# Editing a nanobody against a universal stress protein

Our target was a universal stress protein from Microbacteriaceae, and the sequence we used may represent just one domain of it.

Target sequence: MTGSIVVGYTATDAGADALALGARLARSIDAHLDLVIVLPPEGTRSAAVVPPERAFEAHVRAQAEEWLRAAVAQVPTDVRCLGHVRFNESFAEGIIAAGEEFDARLIVVGAGNGSTLGRHRLGSVASELVHSSPIPVALAPAGSHRDTEAGVPIPRVT

The site to keep in mind runs from Glu65 to His84 of the target. It begins as a helix, which carries Leu68, Arg69, Val72 and Ala73, turns through a loop from Val75 to Arg80, and continues as a strand from Cys81 to His84.

The binder was a nanobody of 126 residues, with three binding loops called CDR1, CDR2 and CDR3. I'll number its residues straight along the chain, without an antibody numbering scheme.

Starting design: QVQLVESGGGLVQAGGSLRLSCAVSGRISNNFAMGWFRQAPGKEREFVAGINWYDGKTYVADSAKGRFTISRDNAKNSVYLQMDSLKPEDTALYYCAAGVYLEGEIQTKPSDYDYWGQGTQVTVSS

Every structure and every effect on binding here came from a computer model, and none was measured. At each step, a script edited the baseline, meaning the best design so far, and the variant was compared with it. The first baseline was the starting design, which the model could not place on the target with confidence.

## The three binding loops

Step 1, Ser29Thr + Val100Trp, came out behind in the prediction. It added a methyl group in the binder's CDR1 and replaced a compact CDR3 side chain with a large aromatic one. The placement was uncertain both before and after, so I can't point to a clash or say which edit mattered.

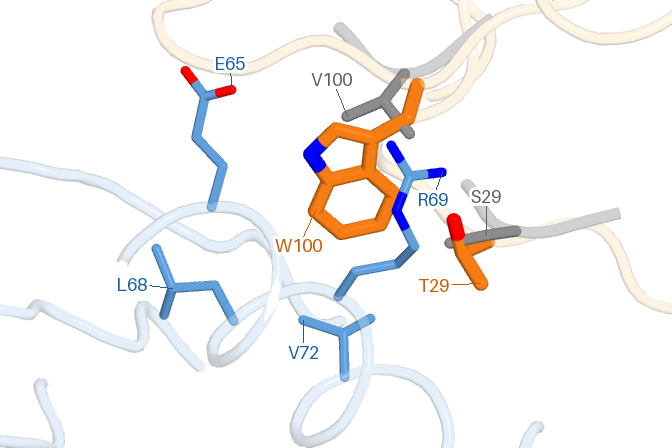
Val100Trp and Ser29Thr, with the old binder laid onto the new pose near target Glu65, Leu68, Arg69 and Val72; old side chains are gray, new ones orange and target residues blue. Throughout, dashed lines are the polar contacts of just the one model drawn; the description keeps to bonds found in a majority of the models.

Step 2 made the edit Tyr54Ile in CDR2 and gave a poorer predicted binder. Isoleucine kept the position hydrophobic but gave up the flat ring and its hydroxyl. Neither design had contacts reliable enough to explain the difference.

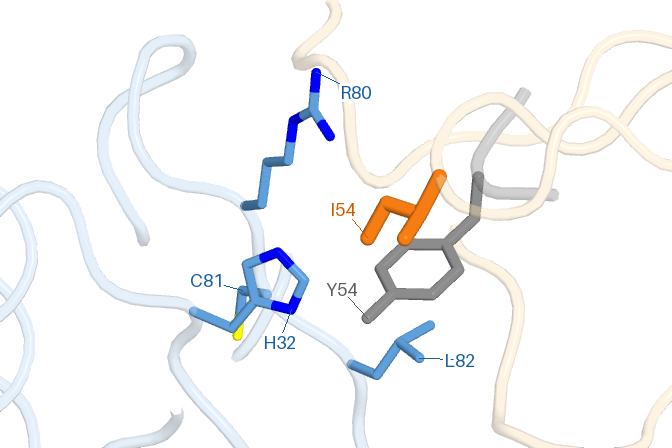
Tyr54Ile, shown with target His32, Arg80, Cys81 and Leu82.

In step 3, Glu103His was predicted to be harmful. A negative charge in CDR3 became a mostly neutral ring that could still form hydrogen bonds, and the binder remained without a well-defined position.

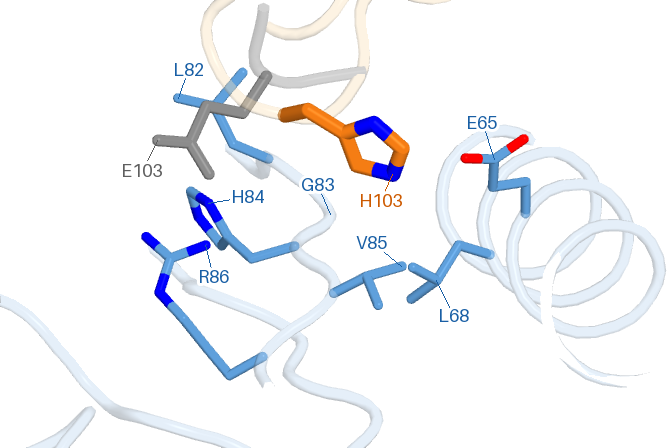
Glu103His, shown with target Glu65, Leu68 and the stretch from Leu82 to Arg86.

Step 4, Asn31Asp + Leu102Met, also fell behind in the prediction. The first edit put an acid in place of an amide in CDR1, and the second made a branched CDR3 side chain longer and more flexible. With the pose unresolved, their effects could not be told apart.

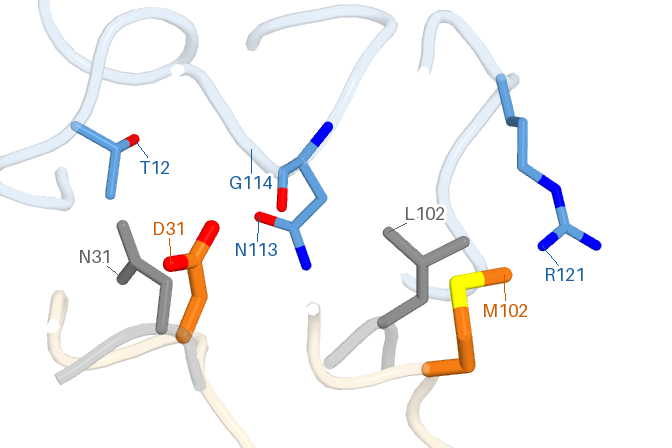
Asn31Asp and Leu102Met, with the old binder laid onto the new pose near target Thr12, Asn113, Gly114 and Arg121.

## Along CDR3

Step 5 was Ser29Thr + Val100Thr, and the result was a poorer predicted binder. Threonine has nearly the shape of valine, with a hydroxyl in place of one methyl. It is tempting to blame that polarity, but Ser29Thr came along as it had in step 1, and there was no dependable interface to inspect.

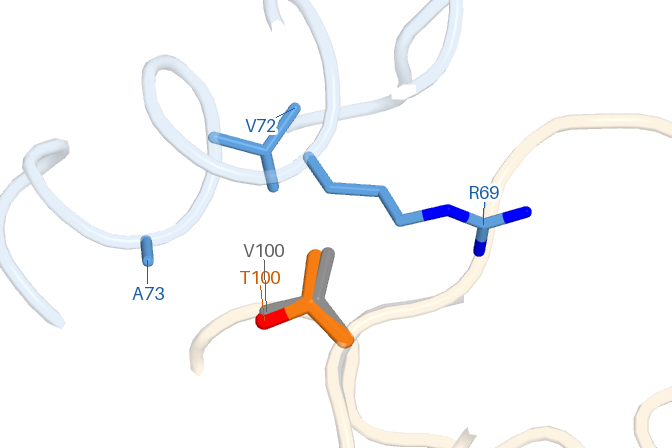
Val100Thr, shown with target Arg69, Val72 and Ala73.

Glu103Gln, in step 6, came out behind in the prediction. This edit removed the charge while keeping the size of the side chain. Neutralizing position 103 was therefore not enough, on this background, to settle the binder anywhere.

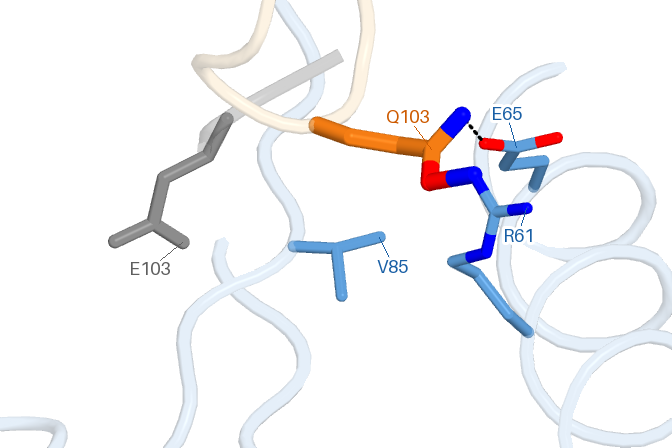
Glu103Gln, with the old binder laid onto the new pose near target Arg61, Glu65 and Val85.

For step 7 the edit was Leu102Ala, which was predicted to be harmful. It cut a hydrophobic side chain down to a single methyl group. Less surface to bury would be a plausible reason, although the uncertain pose offered no way to check.

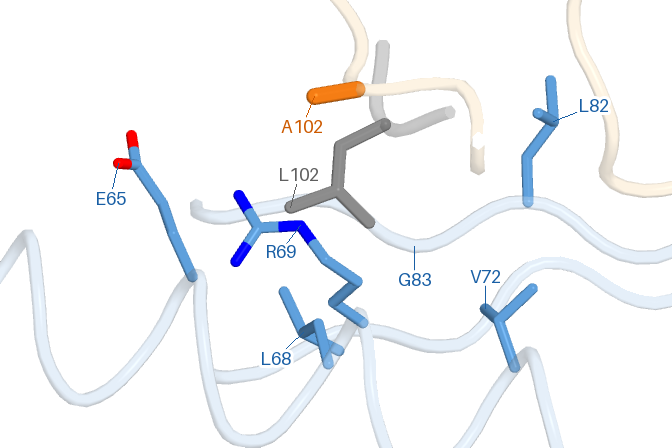
Leu102Ala, shown with target Glu65, Leu68, Arg69, Val72, Leu82 and Gly83.

Step 8 combined Val100Ala + Glu103Ser and yielded a poorer predicted binder. Both CDR3 side chains became smaller, one of them losing its charge, and the model still found no convincing placement. The starting design remained the baseline.

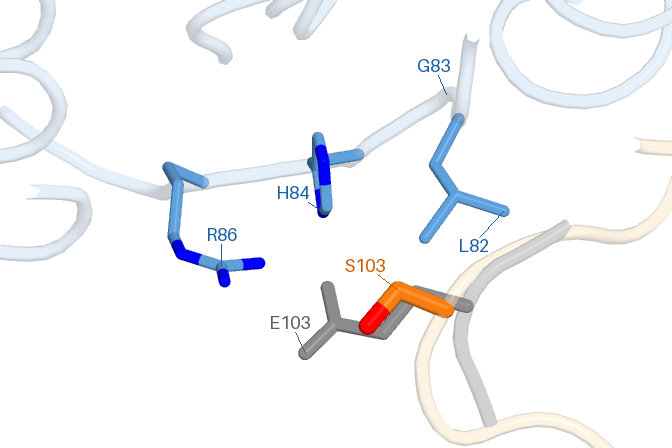
Glu103Ser, shown with target Leu82, Gly83, His84 and Arg86.

Step 9, Val100Ile + Gln107Leu, came out far ahead in the prediction. Now we had a confident pose to read. The binder's Ile100 lay against Arg69, Val72 and Ala73 on the target's helix, where two small hydrophobic residues and the carbon stem of an arginine offered a natural surface for a nonpolar side chain.

Leu107 made no consistent contact with the target. That did not make it irrelevant, since it might have influenced the shape of CDR3, and the step could not divide the credit. Both edits went into the new baseline.

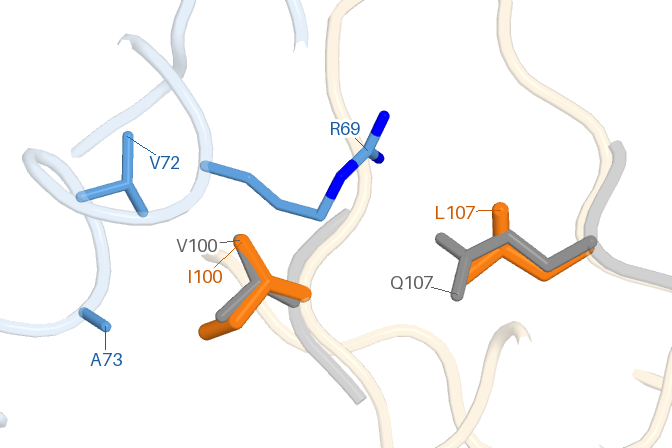
Val100Ile and Gln107Leu, shown with target Arg69, Val72 and Ala73.

## CDR1 and its partners in CDR3

In step 10, Phe32Tyr was predicted to be harmless, leaving things about level. This CDR1 residue had no lasting contact with the target in either form, so the added hydroxyl presumably had little to gain or disturb there. The baseline kept its phenylalanine.

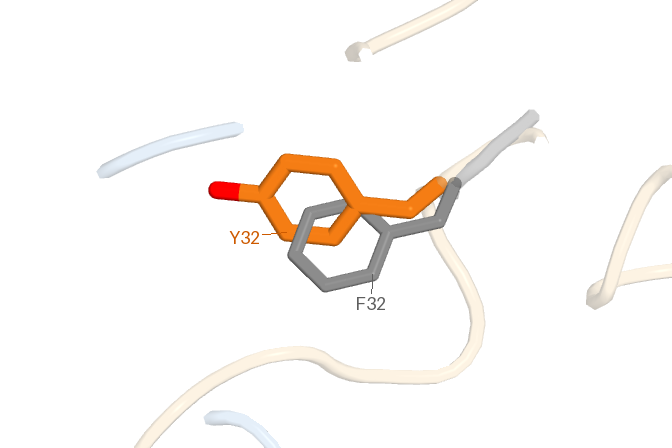
Phe32Tyr, with no target residue near enough to be drawn.

Step 11, Asn30Val + Glu103Leu, produced a far poorer predicted binder. In the baseline, the binder's Asn30 had rested against target Arg80, while its Glu103 had run alongside the target's strand. There the glutamate touched Leu82 and His84, made a backbone-to-backbone hydrogen bond with Gly83, hydrogen-bonded to His84 and formed a salt bridge with Arg86. It also sat near a like charge, the target's Glu101.

After the edits, the model could no longer place the binder confidently. Leucine's side chain can make neither a hydrogen bond nor a salt bridge, so I suspect it suited this polar spot badly. But valine at position 30 could have contributed too, and both edits were dropped.

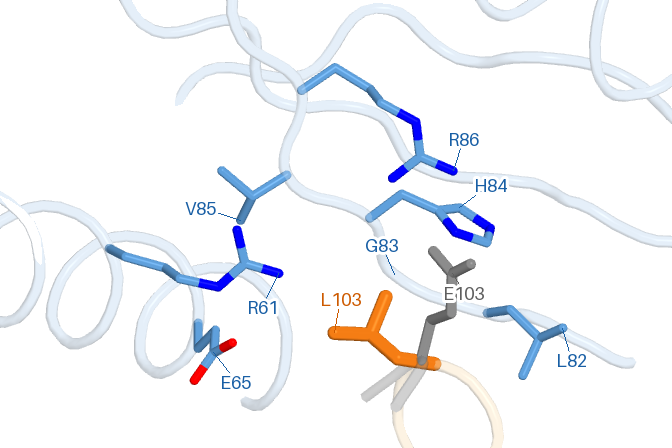
Glu103Leu, shown with target Arg61, Glu65 and the stretch from Leu82 to Arg86.

Step 12 changed the same positions with Asn30Ile + Glu103Ser and came out ahead in the prediction. The binder's Ser103 kept the contacts with Leu82 and His84 and the hydrogen bonds to Gly83 and His84. The salt bridge with Arg86 was gone, but so was the close approach to the target's negative Glu101, which may have offset the loss.

Meanwhile, the binder's Ile30 reached further along the target's loop than asparagine had, touching Thr77, Asp78 and Arg80 and forming a backbone-to-backbone hydrogen bond with Thr77. Its neighbour Asn31 gave up a hydrogen bond to the backbone of target Val72, gained bonds to the backbones of Val79 and Cys81, and settled against Arg80. The binder's Tyr54 lost touch with target Leu82.

My inference is that CDR1 fitted the loop more closely while CDR3 kept its hold on the strand, though neither edit was tested alone. Notice that Glu103Ser had been part of a losing pair in step 8, with another partner and another background. This time, both edits were carried forward.

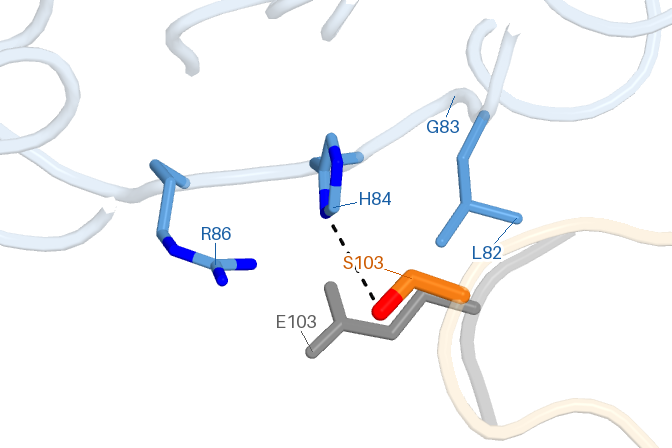
Glu103Ser, shown with target Leu82, Gly83, His84 and Arg86.

Step 13, Ile30Ser + Ile100Val, was predicted to be harmless, finishing roughly even with the baseline. The binder's Ser30 let go of target Thr77 and Asp78, but it still touched Arg80 and found a hydrogen bond to the backbone of Cys81. Val100 lost the contacts with Val72 and Ala73, yet still leaned on Arg69 and kept a hydrogen bond from its own backbone to that residue.

The neighbours adjusted as well. The binder's Ser29 left Thr77, its Asn31 traded contacts with Val79 and Arg80 for the earlier bond to Val72, and its Tyr54 picked up a hydrogen bond to Arg80 and contact with Cys81. These exchanges may have balanced out. Evidently the two isoleucines were dispensable here, which warns us against crediting step 9 to Ile100 alone. The baseline stayed as it was.

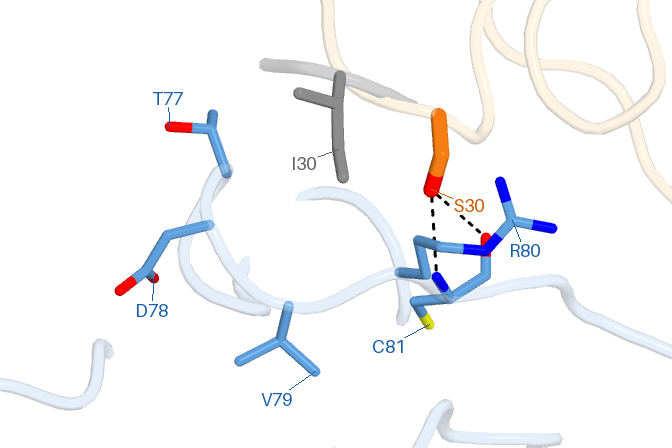
Ile30Ser, shown with the target stretch from Thr77 to Cys81.

## CDR2 and position 102 of CDR3

Asn52Tyr, the edit in step 14, was predicted to be helpful. Yet neither side chain at this CDR2 position held a steady contact with the target. Elsewhere, the binder's Arg27 gained a hydrogen bond to the backbone of target Val75, and the backbone of Ile100 lost its bond to Arg69. The larger ring may have shifted the loops, but the contacts did not really explain the gain. Tyr52 joined the baseline.

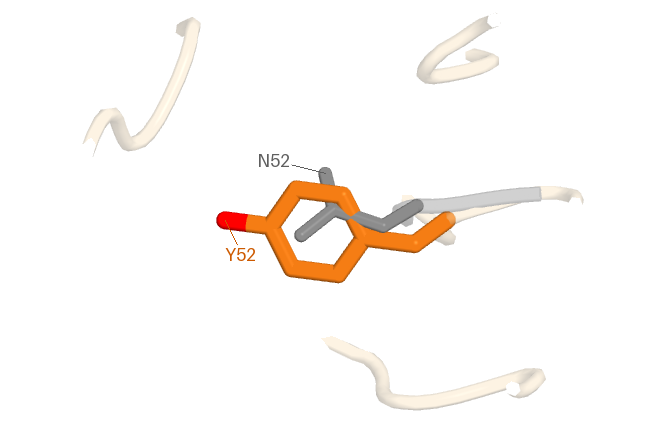
Asn52Tyr, with no target residue close enough to appear.

In step 15, Leu102Asn came out far behind in the prediction. The binder's Leu102 had bridged the target's helix and strand, nestling against Glu65, Leu68, Arg69 and Gly83. With asparagine, similar in size but polar, the confident pose disappeared. This was a single edit, so the position clearly mattered, probably because an amide is costly to bury among those carbon surfaces. The earlier setbacks with alanine and, in a pair, methionine were consistent with a preference for leucine's shape as well. The edit was discarded.

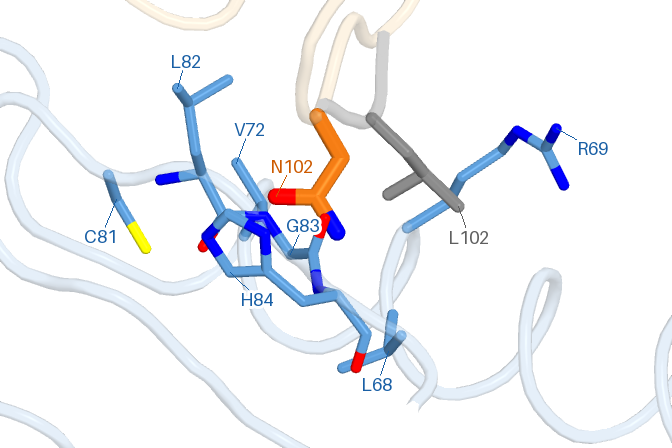
Leu102Asn, with the variant laid onto the earlier design's pose near target Leu68, Arg69, Val72 and Cys81 to His84.

## What this target wants

The best design was the one from step 14, carrying Asn30Ile + Asn52Tyr + Val100Ile + Glu103Ser + Gln107Leu. It was a far better predicted binder than the start, with a confidently modelled interface.

Final design: QVQLVESGGGLVQAGGSLRLSCAVSGRISINFAMGWFRQAPGKEREFVAGIYWYDGKTYVADSAKGRFTISRDNAKNSVYLQMDSLKPEDTALYYCAAGIYLSGEILTKPSDYDYWGQGTQVTVSS

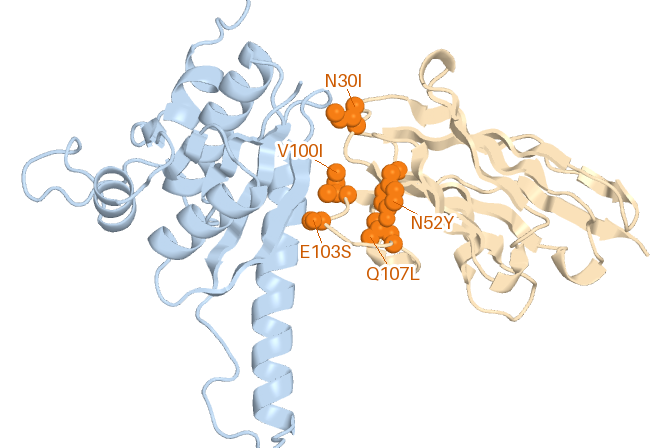
The whole final complex, with the target pale blue, the binder pale orange and side chains that differ from the start as orange spheres.

Against the target's helix, the predictions favored hydrophobic side chains in CDR3. The clearest case was leucine at binder position 102, between helix and strand. Position 100 accepted isoleucine or, in step 13, valine, whereas tryptophan, threonine and alanine appeared only in losing pairs. Nearby, the binder's Glu105 formed a salt bridge with Arg69, though close to the like-charged Glu65.

Along the strand, the predictions favored serine or glutamate at binder position 103, with its backbone bonded to Gly83. Beside it, the binder's Tyr101 touched Leu82 and hydrogen-bonded to Arg80, which also met the binder's Tyr54.

Around the loop, the favored design used CDR1 to bond to the target's backbone: Arg27 to Ala73 and Val75, Ile30 to Thr77, and Asn31 to Val79 and Cys81. Position 30 tolerated different chemistries, and Tyr52 and Leu107 were retained without forming steady contacts. Above all, the predictions argued against a polar or much smaller residue at 102 and, less firmly, against a greasy one at 103.